How can an antibody grip a helical surface where greasy leucine, isoleucine and valine side chains lie among charged glutamates, lysines and an arginine? It must cover the nonpolar patches without stranding a charge. That is the problem posed by the CdiI immunity protein domain-containing protein of Bacillus wiedmannii.

Target sequence: MDKIPPILLTNIDTLDAVFQFLAGTFHQDTFYEDALKELLEETHKEYLQDAIVFLSEFLKNDYSSEEKREYIRYSADGIYFEGLEITPLEWLENIVEILKQTVRVY

Starting antibody Fv: VH: QVQLKQSGPGLVQPSQSLSITCTVSGFPLISYPVHWVRQSPGKGLEWLGLIITSEIKSYSPAFISRLSISEDNSKSQVFFKMNSLQADDTAIYFCARDDLGNGVIAMAYWGQGTSVTVSS VL: DIVMTQSQKFMSTTVGDRVSITCKASQNVDDWLAWYQQKPGQSPKLLIYSATNRYTGVPDRFTGSGSGTDFTLTISNMQSEDLADYFCQQDYDVHSITFGGGTKLEIK

Here is the predicted structure of the unmutated complex.
């Protein structure tokens, strides 16, 4: 059983939503580009709008950058961030931005 | 390094179709919207459309009846096709990558442009 | 369509001066406005996004201001390499993105 990061003890509702989104979308059995394409094309606009909100709340919280990175790695365990050459925080910021643009186009 | 490289220039006869390929490198296509913009002396810069995925696209209302944008992620290519060209479609056509910032559309990386002349 | 108007087609200036280029939207576009620089024979280069934010690598002498319908790009301490065409662009309507007609900066 994975250790629960300390951040989970202080804002459970937002953190739970972030975990469910990341773990459900970017799990170990999927290829990253296919998972992202499927999310964008096959997910209701309303769910993408909700994800933008709770992901943005998580990114804006007063948690340290290290706590956020650790939680992102824990939640999106199918992602090899070293291969992407960006931090987990930068990656999640980019995910939020492509979600925003996709919602605007729908 | 991020690059967008467009297929070469064209002389197109009236009523024919224009096809341009934008080959990208330094980023995965699925992660960034790609736009098409043209530039002419008479009309300036005109946005033509964008593509995010094969199913998520937007076309300018002025061009939607004759414009098709598609992509092949495995080849890192975006394809532009416009039908029924006329003389006033003479322009330089650009592909451009959206830079993901603050949810706004800002095109930070541009192809070199494809000069298209209709007739003569 | 949202019409973006740059009323000055040409502006004469000298190195070291402060130059202000205006852009007016036909309706409210909030802060969804970008500024581009273009030199002859080159593709446009992004300067400003979200009305006021400098893109990475853009010198701090470029400042964007305004919101709603009235926007200004200001170049302080004009340099010779700043001689170019400048365009505004709105993305308030993602299905009909539009550009201003451009303003060309020239040396007096």

Every structure and binding verdict here is computed, not measured. Numbering runs sequentially along each chain, rather than by an antibody scheme. Each round modifies, and is compared with, the best design so far.

## Round 1

Problem: Heavy-chain L100 packs against target E97 and I98; light-chain D91 salt-bridges target R104. Is heavy-chain L100->R/light-chain D91->E favourable for binding?

Solution: No, it is predicted to be highly unfavourable. Both new residues hydrogen-bond to target Q101, but the salt bridge disappears. That loss may matter most, though neither substitution is tested alone.

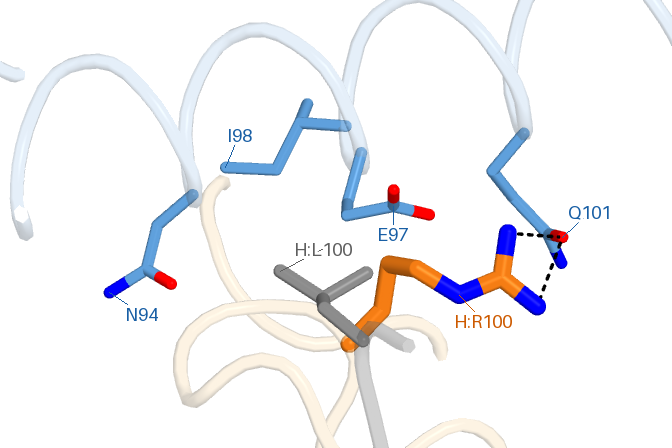
Heavy-chain L100->R near target E97, I98 and Q101, with the old side chain gray, the new orange and target residues blue. Each close-up shows one of several predicted models, with close polar atoms joined by dashes; the text goes by what most predictions agree on, which may be fewer bonds.

## Round 2

Problem: Heavy-chain I30 (CDR-H1) rests on target E33, L36 and K37, and heavy-chain I56 (CDR-H2) on target L40, E41, T102, V105 and Y106. Does I30->Y/I56->E leave affinity intact?

Solution: No, predicted affinity drops sharply, and no reliable pose emerges. Tyrosine may be too bulky, or glutamate ill-suited to a largely nonpolar patch beside target E41.

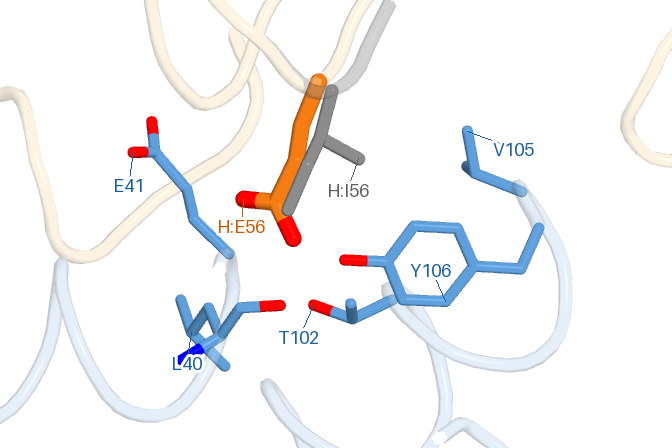
Heavy-chain I56->E, overlaid on the earlier pose, near target L40, E41 and V105.

## Round 3

Problem: Heavy-chain I52 contacts target T102 and V105; heavy-chain N102 (CDR-H3) makes a backbone hydrogen bond with target E97. Does I52->L/N102->S reduce the antibody's hold?

Solution: Yes, the modelled hold is reduced. Serine keeps the backbone bond, while leucine trades target V105 for L40 and I98. Leucine's different branching may fit less well.

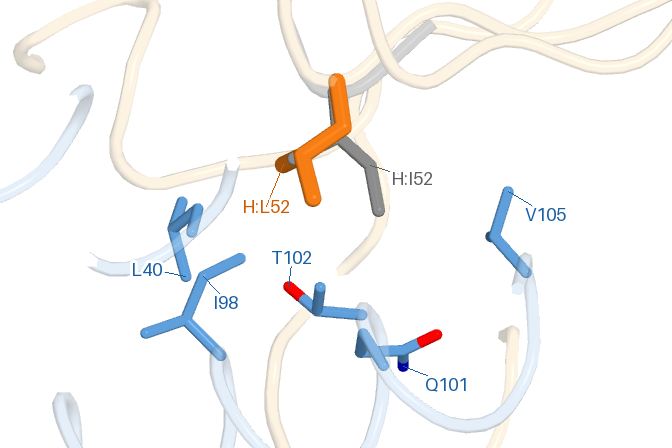
Heavy-chain I52->L among target L40, I98, T102 and V105.

## Round 4

Problem: Heavy-chain L100 lies against target E97 and I98, and heavy-chain N102 bonds to that E97. Does L100->E/N102->H cost any binding?

Solution: No, predicted binding holds, without displacing the best design so far. Glutamate makes no lasting contact and histidine keeps the backbone bond, suggesting that neither original side chain is essential.

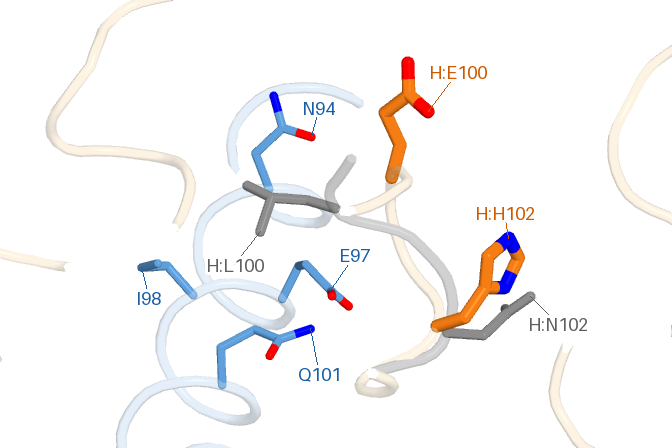
Heavy-chain L100->E/N102->H near target N94, E97 and I98.

## Round 5

Problem: Heavy-chain S31 grazes target Y32, L36 and I98; heavy-chain T53 hydrogen-bonds to target E41. Is S31->D/T53->H favourable?

Solution: No, the prediction is strongly unfavourable and the placement uncertain. A charge beside nonpolar residues or an ill-fitting ring could be responsible.

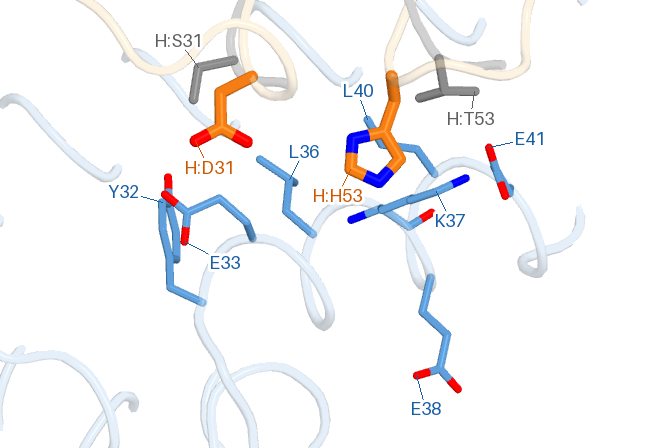
Heavy-chain S31->D/T53->H, overlaid on the earlier pose, near target Y32, L36 and E41.

## Round 6

Problem: Heavy-chain I30 covers target E33, L36 and K37, and heavy-chain S54 hydrogen-bonds to that lysine. Does I30->V/S54->L leave affinity intact?

Solution: Yes, computed affinity is about the same, so the pair is not adopted. Valine, also beta-branched, keeps isoleucine's contacts. Leucine only brushes target E41, so serine's bond appears dispensable.

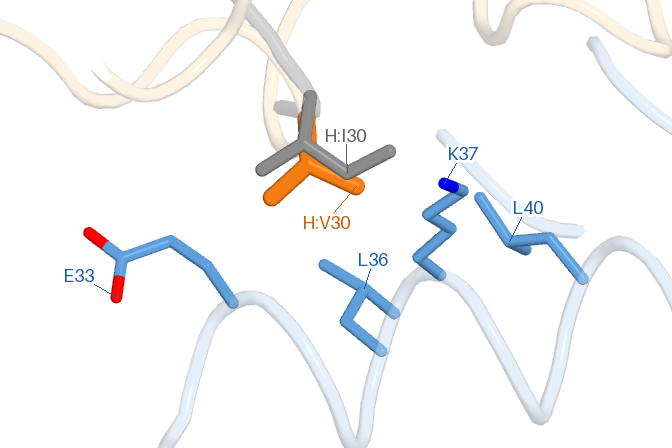
Heavy-chain I30->V beside target E33, L36 and K37.

## Round 7

Problem: Heavy-chain I30 sits against target E33, L36 and K37, and heavy-chain I52 against target T102 and V105. Does I30->H/I52->T loosen the hold?

Solution: Yes, the predicted hold is far weaker, with no trustworthy pose. Both substitutions add polarity, which probably disrupts nonpolar packing.

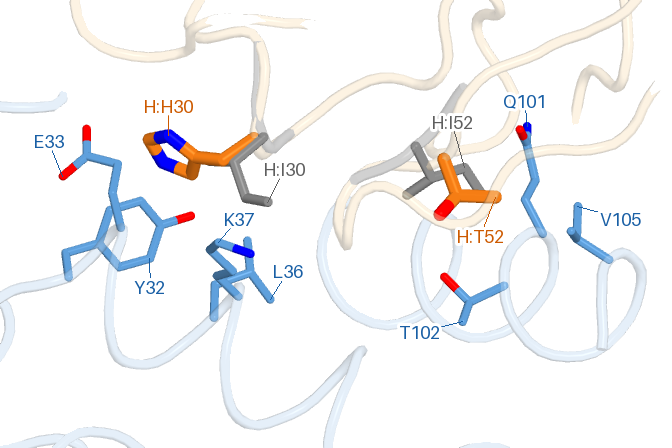
Heavy-chain I30->H/I52->T, overlaid on the earlier pose, near target L36, K37, T102 and V105.

## Round 8

Problem: Heavy-chain I52 meets target T102 and V105, while heavy-chain N102 bonds to target E97. Does I52->L/N102->R cost any binding?

Solution: Yes, much predicted binding is lost, and the model cannot place the antibody confidently. The loss exceeds round 3's, so arginine may add a penalty, perhaps from nearby target K100 and R104.

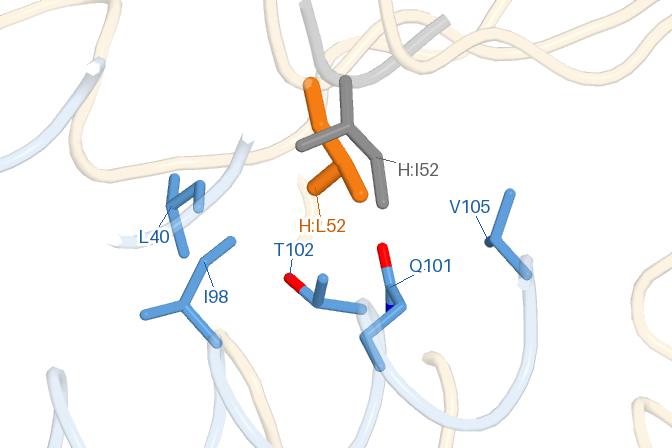
Heavy-chain I52->L near target L40, I98, T102 and V105.

## Round 9

Problem: Heavy-chain D98 hydrogen-bonds to target Q101. Is D98->N favourable?

Solution: Yes, it is predicted to be favourable and is carried forward. Asparagine keeps the bond, and heavy-chain G103 gains a backbone bond to the same glutamine. A neutral amide plausibly costs less to bury than a carboxylate.

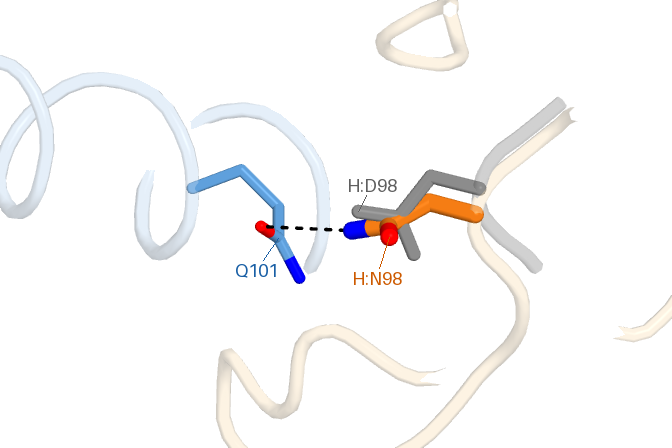
Heavy-chain D98->N beside target Q101.

## Round 10

Problem: In CDR-H3, heavy-chain V104 makes a backbone bond with target Q101, and heavy-chain I105 just reaches target Q101 and R104. Does V104->T/I105->F leave affinity intact?

Solution: Predicted affinity actually increases, and both substitutions stay. Threonine preserves the backbone bond; phenylalanine packs against target Q101, R104 and V105. The ring probably fills spare room, although the pair shares the credit and heavy-chain N98 and G103 lose their bonds to target Q101.

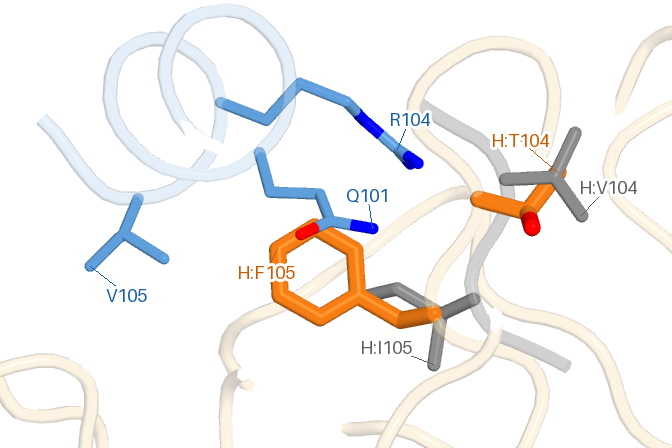
Heavy-chain V104->T/I105->F beside target Q101, R104 and V105.

## Round 11

Problem: Light-chain D91 (CDR-L3) engages target R104 through a salt bridge and a backbone bond. Does D91->R reduce the hold?

Solution: Yes, the modelled hold is greatly reduced. The antibody shifts, and the new arginine pairs with target E97, close to the like charge of target K100. Together with round 1, this suggests that both aspartate's charge and its length matter.

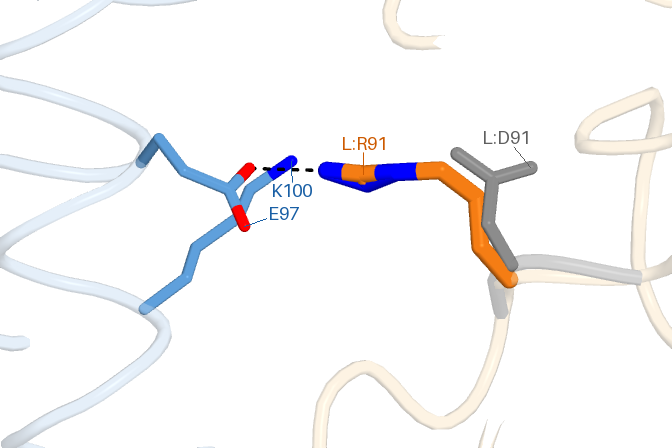
Light-chain D91->R near target E97 and K100, with the old binder overlaid on the new pose.

## Round 12

Problem: Heavy-chain T53 contacts target L40 and hydrogen-bonds to target E41; heavy-chain L100 touches target E97. Does T53->K/L100->I cost any binding?

Solution: No, computed binding is about level, and the best design so far stands. Lysine salt-bridges target E33 instead, and isoleucine packs on target N94 and E97. Gains and losses seem to cancel.

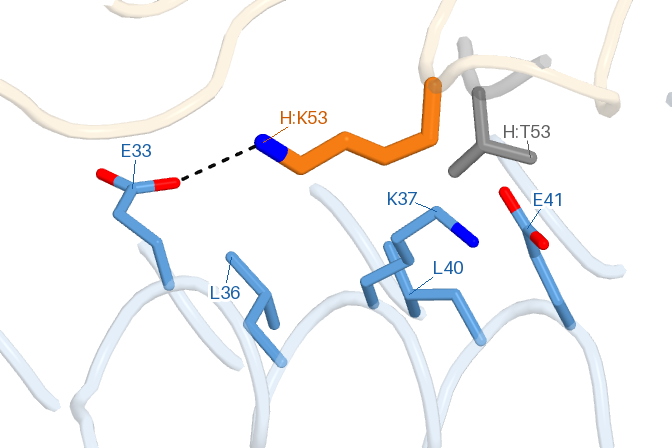
Heavy-chain T53->K near target E33, L40 and E41.

## Round 13

Problem: Heavy-chain S31 lightly touches target L36 and I98, as heavy-chain L50 does target V105. Is S31->N/L50->V favourable?

Solution: Yes, the prediction is favourable and both are kept. Asparagine packs against and hydrogen-bonds to target Y32, while valine has no consistent target contact. The amide's longer reach is a likely reason, but valine could help indirectly.

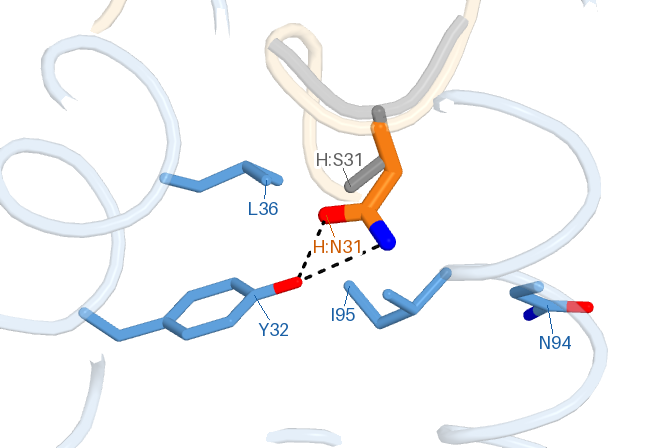
Heavy-chain S31->N near target Y32, L36 and N94.

## Round 14

Problem: Heavy-chain I52 now rests on target I98 and V105, and heavy-chain F105 on target Q101, R104 and V105. Does I52->L/F105->H leave affinity intact?

Solution: No, predicted affinity falls steeply and the pose changes. Leucine moves to target E97, I98 and Q101, and histidine hydrogen-bonds to target E97. Both abandon target V105, suggesting that this nonpolar anchor matters.

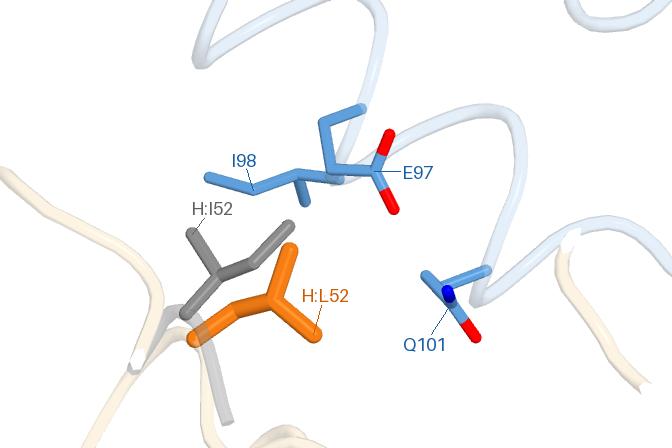
Heavy-chain I52->L near target E97, I98 and Q101, with the old binder overlaid on the new pose.

## Round 15

Problem: Heavy-chain G103 makes backbone bonds with target E97 and R104; light-chain Y92 skims target R104. Does heavy-chain G103->L/light-chain Y92->W weaken the hold?

Solution: Yes, the computed hold is much weaker. Both new residues make only glancing contact, glycine's bonds vanish, and heavy-chain F105 leaves target R104. The loop may need glycine's compactness, though tryptophan could contribute.

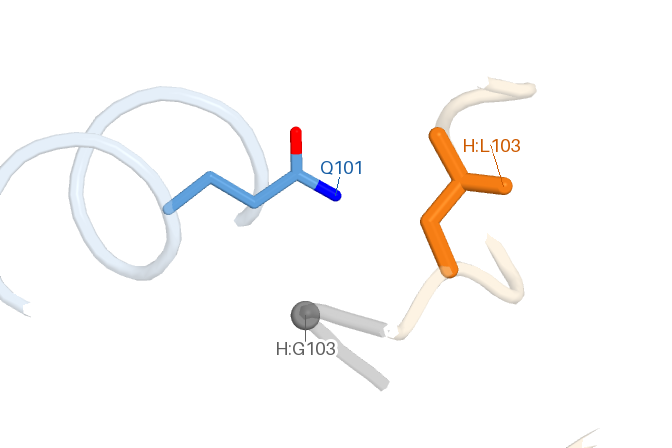
Heavy-chain G103->L near target Q101, with the old binder overlaid on the new pose.

## Round 16

Problem: Heavy-chain I56 packs against target L40, E41, V105 and Y106; heavy-chain G101 makes a backbone bond with target E97. Does I56->F/G101->M cost any binding?

Solution: Yes, some predicted binding is lost. Methionine keeps the bond, the new phenylalanine swaps target E41 for T102, and heavy-chain F105 loses target R104. Either larger side chain might disturb the fit.

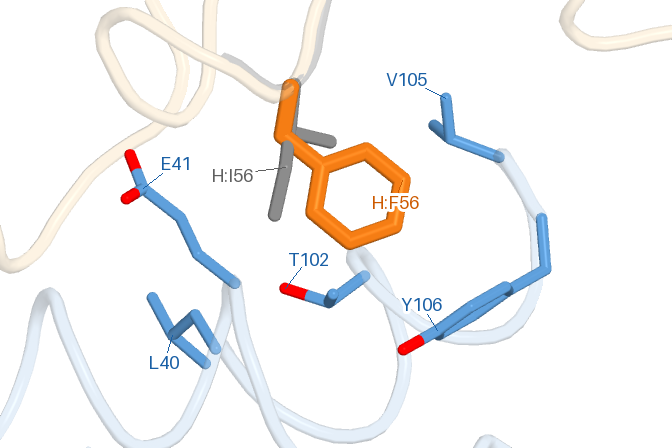
Heavy-chain I56->F among target L40, T102, V105 and Y106.

## What the target wants

The best design overall comes from round 13 and carries heavy-chain S31->N/L50->V/D98->N/V104->T/I105->F. Its modelled interface is confident, and its predicted binding is far better than the start's.

Final sequence: VH: QVQLKQSGPGLVQPSQSLSITCTVSGFPLINYPVHWVRQSPGKGLEWLGVIITSEIKSYSPAFISRLSISEDNSKSQVFFKMNSLQADDTAIYFCARNDLGNGTFAMAYWGQGTSVTVSS VL: DIVMTQSQKFMSTTVGDRVSITCKASQNVDDWLAWYQQKPGQSPKLLIYSATNRYTGVPDRFTGSGSGTDFTLTISNMQSEDLADYFCQQDYDVHSITFGGGTKLEIK

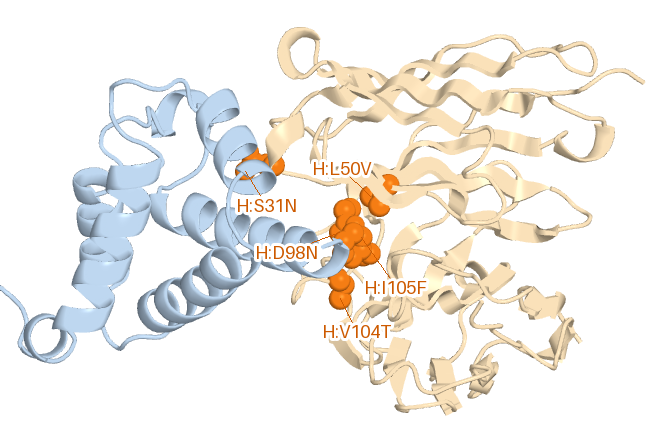
The final complex, with the target pale blue, the antibody pale orange and changed side chains as orange spheres.

The predictions favor beta-branched nonpolar side chains at heavy-chain 30, 52 and 56, covering target L36, I98, L40 and V105. They favor aspartate at light-chain 91 for target R104, and phenylalanine at heavy-chain 105 across target Q101, R104 and V105. Neutral amides suit heavy-chain 31, facing target Y32, and heavy-chain 98, near target Q101. CDR-H3 grips target E97, Q101 and R104 largely through backbone bonds, apparently helped by glycine at heavy-chain 103.

Heavy-chain 53, 54, 100 and 102 accept some changes, but not all combinations. The predictions argue against lengthening light-chain D91 or reversing its charge, and against rings or polar groups at heavy-chain 30, 52 and 56, leucine at heavy-chain 52, and bulk at the CDR-H3 glycines. Most of these lessons rest on paired substitutions, so each position's share remains an inference.